Engineer: The target is a BolA family transcriptional regulator from Alphaproteobacteria: MQKPIETLIRTRLTKGLDLRYLQIENQSHLHAGHKAMQGVTHAETHFVLRLWAKEFESLSLVKQQRLVYGLLKDLMPQPIHALSLKIKSELDFSG

The starting antibody Fv, numbered sequentially along each chain, is: VH: EVQLLESGGGLVQPGGSLRLSCAASGFTLSSYAMAWVRQAPGKGLEWVSLLSRDDGKTYYADSVKGRFTISRDNSKNTLFLQMNRLRVEDTAVYFCVRYNSRYTYRIDLWGRGTLVTVSS VL: DIQMTQSPSTLSASVGDRVTMTCRASQTVVKALAWYQQKPGKAPKLLIYQAEDLQSGIPSRFSGSGSGTEFTLTISSLQPDDVATYYCQQSQSYFTFGLGTKVEIK

Computed backbone of the complex, before any changes:
């Protein structure tokens, strides 16, 4: 399976939330300490998630974050070393 | 009344250039992601280009990348599409469109369209 | 890039019939799916966004459903005014339209 951790994130969030959108950005390459490593293009340790779900409409930002982290917490800190959430109902285009 | 009105279409030879304009009324153009969508005669819809709301970044379909430039003039509330090195396959009605970006992108306002014909 | 496949390409039905058309995405688009109606010589008009949400001013006989890769537009009772071509569009990754479903009355 290509990108097994990204796939797992997508599956869990899709199962646990009525998602309106989900964008998953792998940023592991920005935090690799050793650029000389062969084939490091497969690292999956640092992510930014941009998302909105129907459940968020009635929740504060803190509760929205707790809901998302709760679905993924057993994947942290291993294999997911860092997870950043961008929870906004107003989508910005990012390609 | 909220509307978009395109102008600048016409007949042009292959390799030529054309500049389309889209005047927005009833809303502030810079508060929305704006785009161009085209439709060749008798064919379906094709997204061409988008100008993002927040940072003004531009995005292009592969078929027009490097040849077309989307821009806006906020003081005139007008969107533009500069089309260079035109090809016969660029022949289409070009629609100026406004995206609503709440939850998902969708086009909630279409202009009437302007016809661009690229022919020898 | 995400490809959108619409079916059928042409659909003939009688006034009053329940009409259903589909749109398939090559990758998941979650609910980032909109439906548009276009009559000849006119600009398209938004019907449904977020796969299932009815745009303001659109008759309630139009409804949408689906998530992920499979989506359906339904007209519960076909009216003469509904003769048009219907396009889906995904907005999960850039924007891709389907090729359209032309609806005709028998």
């Amino acid at each position: 399976m290509q990108k097994p951790i990204e796939t797992l994130i997508r599956t869990r969030l899709t199962k646990g939330l009525d998602l309106r959108y989900l964008q998953i950005e792998n940023q592991s390459h920005l935090h690799a300490g050793h650029k000389a490593m062969q084939g490091v293009t497969h690292a999956e340790t640092h992510f930014v998630l941009r998302l909105w779900a129907k459940e968020f409409e009635s929740l504060s930002l803190v509760k929205q974050q707790r809901l998302v982290y709760g679905l993924l917490k057993d994947l942290m800190p291993q294999p997911i070393h860092a997870l950043s959430l961008k929870i906004k109902s107003e989508l910005d285009f990012s390609g | 009344e909220v509307q978009l009105l395109e102008s600048g279409g016409g007949l042009v030879q292959p390799g030529g250039s054309l500049r389309l304009s889209c005047a927005a009324s009833g809303f502030t153009l810079s508060s929305y992601a704006m785009a161009w969508v085209r439709q060749a005669p008798g064919k379906g819809l094709e997204w061409v280009s988008l100008l993002s709301r927040d940072d003004g970044k531009t995005y292009y379909a592969d078929s027009v990348k490097g040849r077309f430039t989307i821009s806006r003039d906020n003081s005139k509330n007008t969107l533009f599409l500069q089309m260079n090195r035109l090809r016969v396959e660029d022949t289409a009605v070009y629609f100026c469109v406004r995206y609503n970006s709440r939850y998902t992108y969708r086009i909630d306002l279409w202009g009437r369209g302007t016809l661009v014909t690229v022919s020898s | 890039d995400i490809q959108m496949t619409q079916s059928p390409s042409t659909l003939s039905a009688s006034v009053g019939d329940r009409v259903t058309m589909t749109c398939r995405a090559s990758q998941t688009v979650v609910k980032a799916l909109a439906w548009y109606q276009q009559k000849p010589g006119k600009a398209p008009k938004l019907l449904i966004y977020q796969a299932e949400d009815l745009q303001s001013g659109i008759p309630s006989r139009f409804s949408g459903s689906g998530s992920g890769t499979e989506f359906t537009l339904t007209i519960s009772s076909l009216q003469p005014d509904d003769v048009a071509t219907y396009y889906c569009q995904q907005s999960q990754s850039y924007f891709t339209f389907g090729l359209g479903t032309k609806v005709e009355i028998k």

Analyst: Every structure and outcome here comes from computation rather than measurement.

Engineer: What happens with VL E52W, in CDR-L2?

Analyst: The starting design has no reliable pose, so the glutamate's contacts are unknown. Predicted binding is improved, and this variant becomes the template. The tryptophan makes no consistent contact with the target, leaving the gain unexplained.

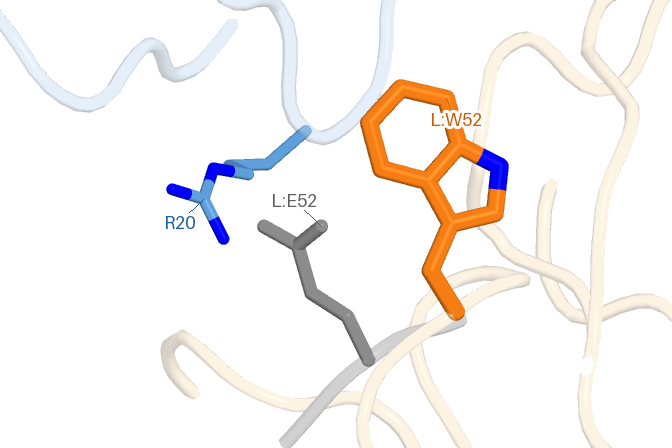
VL E52W is shown with target R20, with the old side chain gray, the new one orange and the target residue blue. Here and below, any dashes link polar atoms that lie close in one sampled model; the text counts only contacts that most of the models share.

Engineer: And VL V30T, in CDR-L1?

Analyst: The valine rests against target L19. The swap is predicted to diminish binding, so the template keeps valine. Threonine is similar in size but more polar; with no dependable pose for the variant, why that matters in this background is unclear.

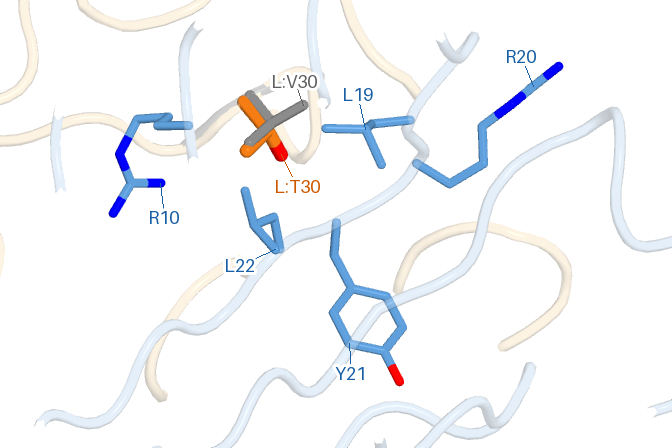
VL V30T is overlaid on the template's pose with target R10, L19, R20, Y21 and L22.

Engineer: What does VH S101P do in CDR-H3?

Analyst: The serine hydrogen-bonds to target E90, touches target F93 and pairs backbone to backbone with target L91. Predicted binding is sharply reduced, and no clear pose remains. Proline lacks both the hydroxyl and the backbone NH, and it constrains the loop, any of which could disrupt this pairing.

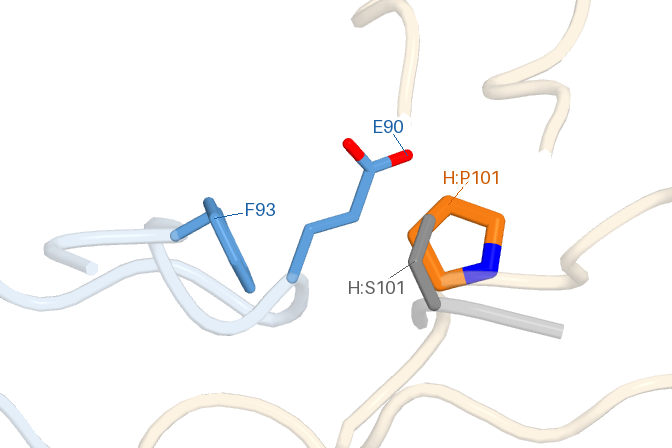
VH S101P is shown with target E90 and F93.

Engineer: How about VH L50R, VL K31A and VL Q50W together?

Analyst: VH L50, in CDR-H2, contacts target F93. VL K31, in CDR-L1, forms a salt bridge with target D18 while lying near the like-charged target R20, which VL Q50 touches from CDR-L2. The combination is predicted to diminish binding greatly, and it yields no reliable pose. Losing the salt bridge or crowding either site could be responsible, but the effects cannot be separated.

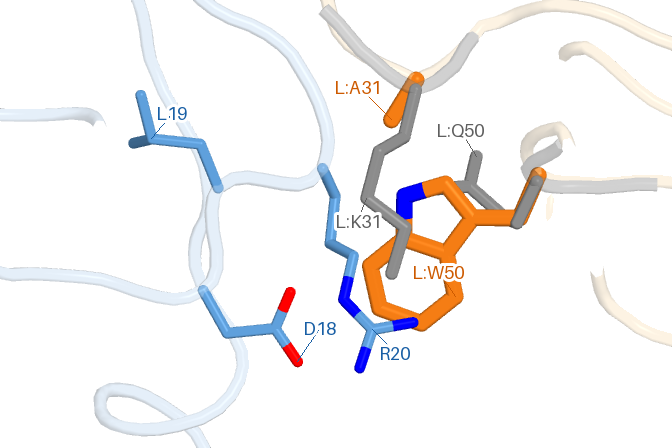
VL Q50W and VL K31A are overlaid on the template's pose with target D18, L19 and R20.

Engineer: What about VH Y103T, in CDR-H3?

Analyst: The tyrosine lies against target W52 and S89, and shares a backbone hydrogen bond with the latter. Predicted binding is much reduced. The variant cannot be placed with confidence; probably threonine is too small to replace the ring against the target's tryptophan.

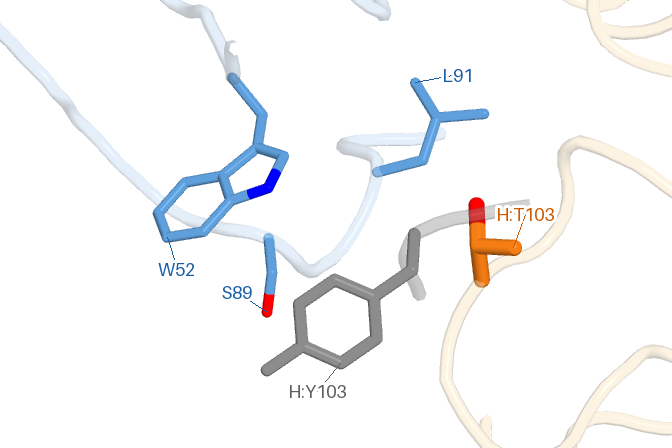
VH Y103T is overlaid on the template's pose with target W52, S89 and L91.

Engineer: And VH R53L, in CDR-H2?

Analyst: The arginine makes a salt bridge with target E90. Leucine is predicted to diminish binding severely. No trustworthy pose emerges, plausibly because a hydrocarbon side chain offers that carboxylate neither charge nor hydrogen bonds.

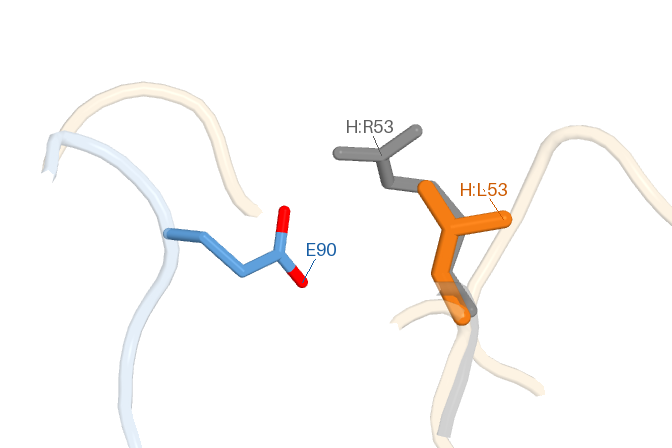
VH R53L is overlaid on the template's pose with target E90.

Engineer: What if VH R53Y comes with VH Y103N and VH Y105F?

Analyst: VH R53 and Y103 hold the contacts just described. VH Y105, in CDR-H3, touches target R20, Y21 and L91 and hydrogen-bonds to the backbone of target S89. Predicted binding is greatly reduced, with no settled pose. A charge, an aromatic ring and a hydroxyl disappear at once, and any of those losses may contribute.

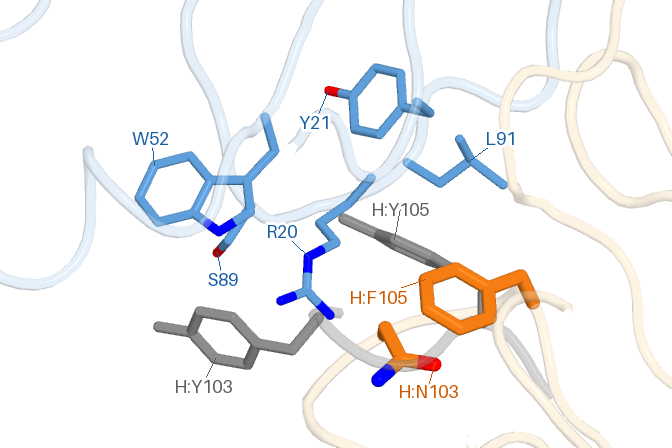
VH Y103N and VH Y105F are overlaid on the template's pose with target R20, Y21, W52, S89 and L91.

Engineer: How does VH R102Y fare in CDR-H3?

Analyst: The arginine sits against target S89 and E90, hydrogen-bonding to the serine. This swap is predicted to diminish binding steeply, and the pose becomes uncertain. A flexible, positive side chain likely suits this acidic stretch better than a rigid, neutral ring.

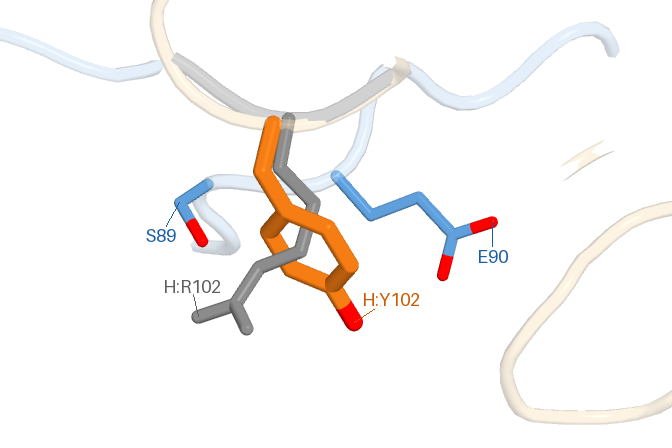
VH R102Y is shown with target S89 and E90.

Engineer: And VH Y99F, in the same loop?

Analyst: The tyrosine contacts target F93. Predicted binding is strongly reduced, and no convincing pose is left. Only the hydroxyl is removed, which suggests that it matters, though the packing contact does not explain why.

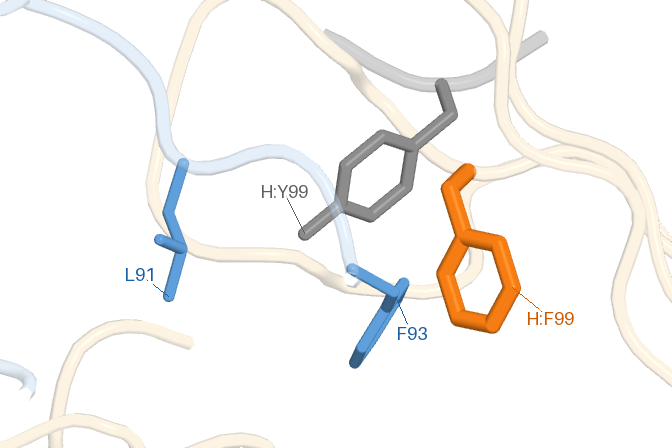
VH Y99F is shown with target L91 and F93.

Engineer: What comes of combining VH Y105W, VH I107L and VL V30T?

Analyst: VH Y105 touches target R20, Y21 and L91 and bonds to the target S89 backbone. VH I107, also in CDR-H3, has no consistent target contact, and VL V30 touches target L19. Predicted binding is greatly improved, and all three swaps join VL W52 in the template.

VH W105 keeps the tyrosine's contacts and also reaches target W52. VL T30 lies against target L19, R20 and Y21 and hydrogen-bonds to the target L22 backbone, while VH L107 makes no lasting contact. Elsewhere, VH W47 meets target F93, VH L50 meets target D92, and VH Y99 bonds to the target L91 backbone. VH A33, D54 and Y59 lose their packing with target F93, E90 and S94, respectively.

The larger indole plausibly fills more space while still donating a hydrogen bond, but no single swap can take the credit. Since VL V30T alone reduces predicted binding, any benefit from it seems to depend on its companions.

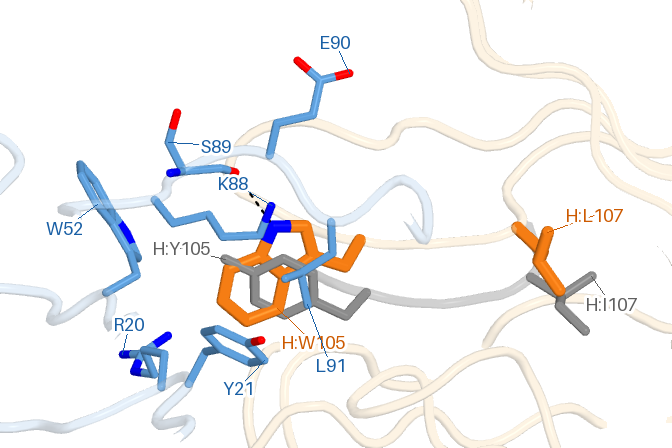
VH Y105W and VH I107L are shown with target R20, Y21, W52 and K88 through L91.

Engineer: On that template, what does VL Y94A do in CDR-L3?

Analyst: The tyrosine leans on target F93. Alanine is predicted to diminish binding substantially. It still touches that ring, but VH L50 loses target D92, and VH Y99 and S101 lose their hydrogen bonds to the target L91 backbone. The tyrosine's bulk may help seat this whole target segment against VH.

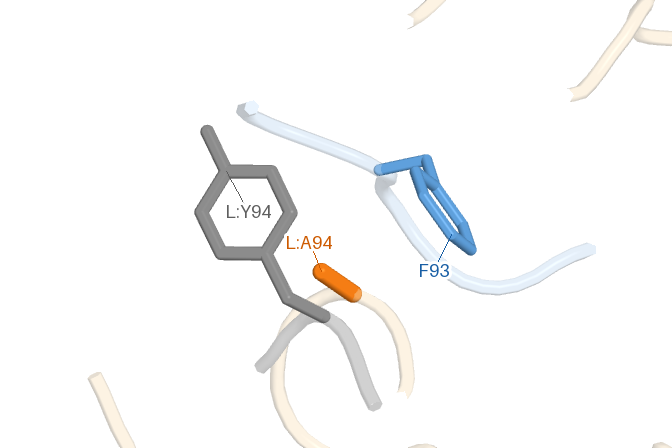
VL Y94A is shown with target F93.

Engineer: And next door, VL F95Y?

Analyst: This phenylalanine also contacts target F93. Predicted binding is heavily reduced. The tyrosine retains that contact, but VH Y99 no longer packs against target L91. An added hydroxyl may be hard to accommodate in these nonpolar surroundings.

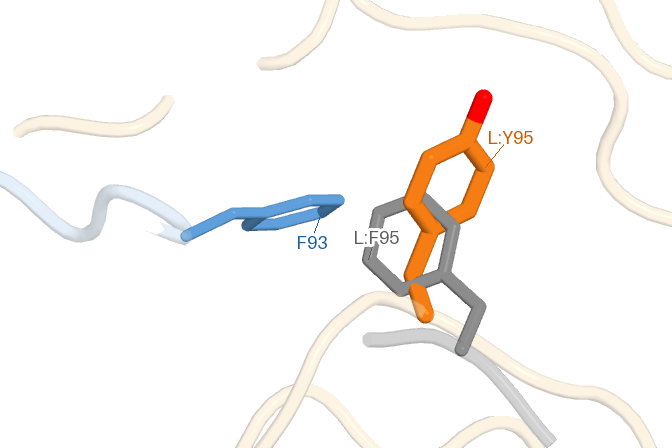
VL F95Y is shown with target F93.

Engineer: What about VH S101L?

Analyst: In this template, the serine touches and hydrogen-bonds to target E90 and pairs with the target L91 backbone. Leucine is predicted to diminish binding drastically, leaving no reliable pose. Taken with the proline result, this suggests a need for a small side chain that can hydrogen-bond.

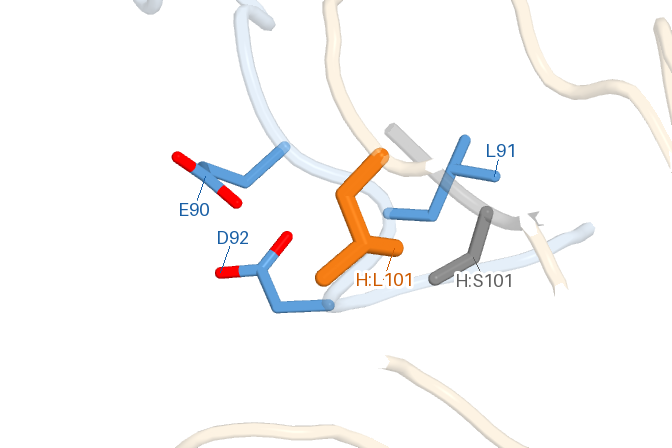
VH S101L is shown with target E90, L91 and D92.

Engineer: How does VL W52D turn out?

Analyst: The tryptophan still has no consistent target contact. Aspartate is predicted to boost binding and enters the template. It forms a salt bridge with target R20, while VL D53 gains one with target K54 and VH R102 picks up contact with target E90. VL Q50 now hydrogen-bonds to target R20 through its backbone instead of its side chain.

Matching this basic patch is the likely benefit. The starting glutamate carries the same charge, however, so side-chain length or the intervening swaps may matter too.

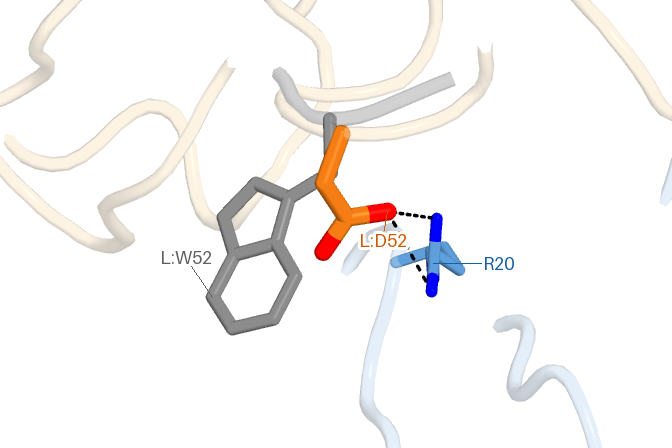
VL W52D is shown with target R20.

Engineer: What happens with VH L50T?

Analyst: The leucine spans target D92 and F93. Predicted binding is reduced by a wide margin. Threonine reaches only the phenylalanine, VH Y99 loses its bond to the target L91 backbone, and VH S101 loses its contacts with target E90. VL T30 gains a bond to the target R20 backbone, but VL D53 comes near the like-charged target E57. The shorter side chain probably supports the target loop less well.

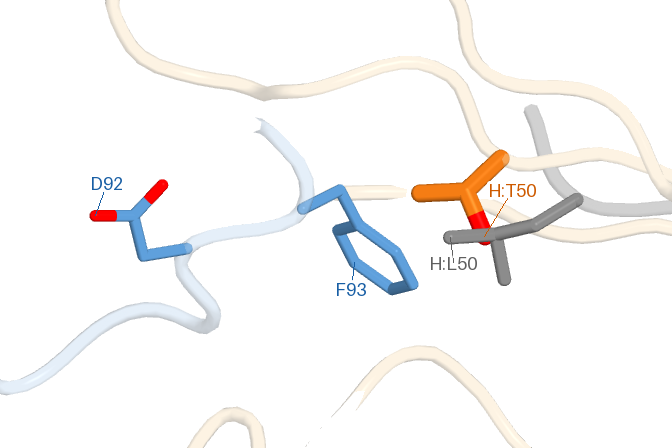
VH L50T is shown with target D92 and F93.

Engineer: And VH L50V?

Analyst: It replaces the same leucine against target D92 and F93, and is predicted to diminish binding sharply. Valine also touches only the phenylalanine. Hydrogen bonds from VH Y99 to target L91 and VH S101 to target E90 vanish. VL T30 and Q50 gain hydrogen bonds to target R20, though the threonine loses target L19. Since valine is nonpolar, short reach or beta-branching explains both variants better than polarity does.

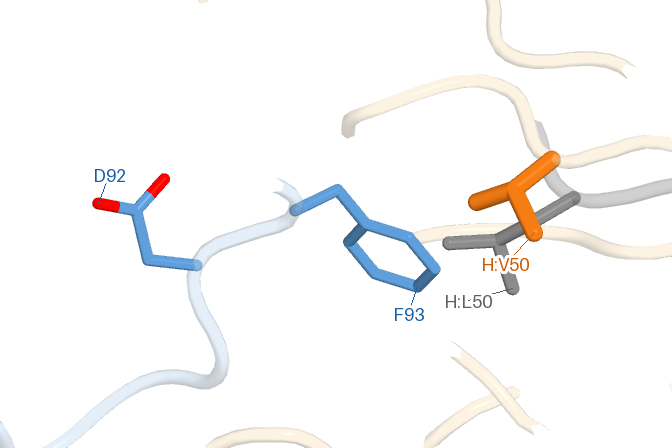
VH L50V is shown with target D92 and F93.

Engineer: Which design is best overall?

Analyst: The template carrying VH Y105W, VH I107L, VL V30T and VL E52D relative to the start. Its predicted binding is greatly improved, and its interface is confidently modelled. Its sequence is: VH: EVQLLESGGGLVQPGGSLRLSCAASGFTLSSYAMAWVRQAPGKGLEWVSLLSRDDGKTYYADSVKGRFTISRDNSKNTLFLQMNRLRVEDTAVYFCVRYNSRYTWRLDLWGRGTLVTVSS VL: DIQMTQSPSTLSASVGDRVTMTCRASQTVTKALAWYQQKPGKAPKLLIYQADDLQSGIPSRFSGSGSGTEFTLTISSLQPDDVATYYCQQSQSYFTFGLGTKVEIK

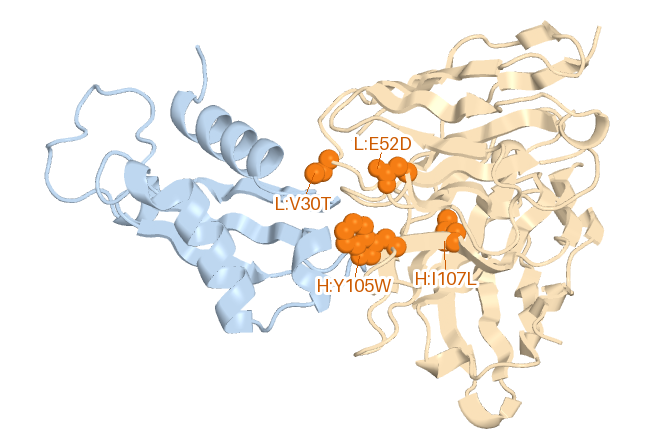
The whole final complex shows the target in pale blue and the binder in pale orange, with side chains that differ from the start as orange spheres.

Engineer: So what does this target want from a binder?

Analyst: The predictions favor a close grip on the target loop from S89 to F93. VH S101 and Y103 pair with its backbone, and VH Y99 and W105 add hydrogen bonds to it. Target E90 is best met by the small, polar VH S101 and positive VH R53 and R102. Target F93 favors leucine at VH 50 amid the aromatic VH W47, VH Y59, VL Y94 and VL F95, while large rings at VH 103 and 105 cover target W52.

Along target D18 to L22, they favor backbone hydrogen bonds from CDR-L1 and matched charges: VL K31 for target D18, and aspartates at VL 52 and 53 for target R20 and K54. VL T30 is favored only in combination with the VH 105 and 107 swaps.

They argue against shortening VH L50, shrinking VH Y103 or VL Y94, replacing either arginine near target E90, or putting proline or leucine at VH 101. Even one hydroxyl, removed from VH Y99 or added to VL F95, carries a large predicted cost.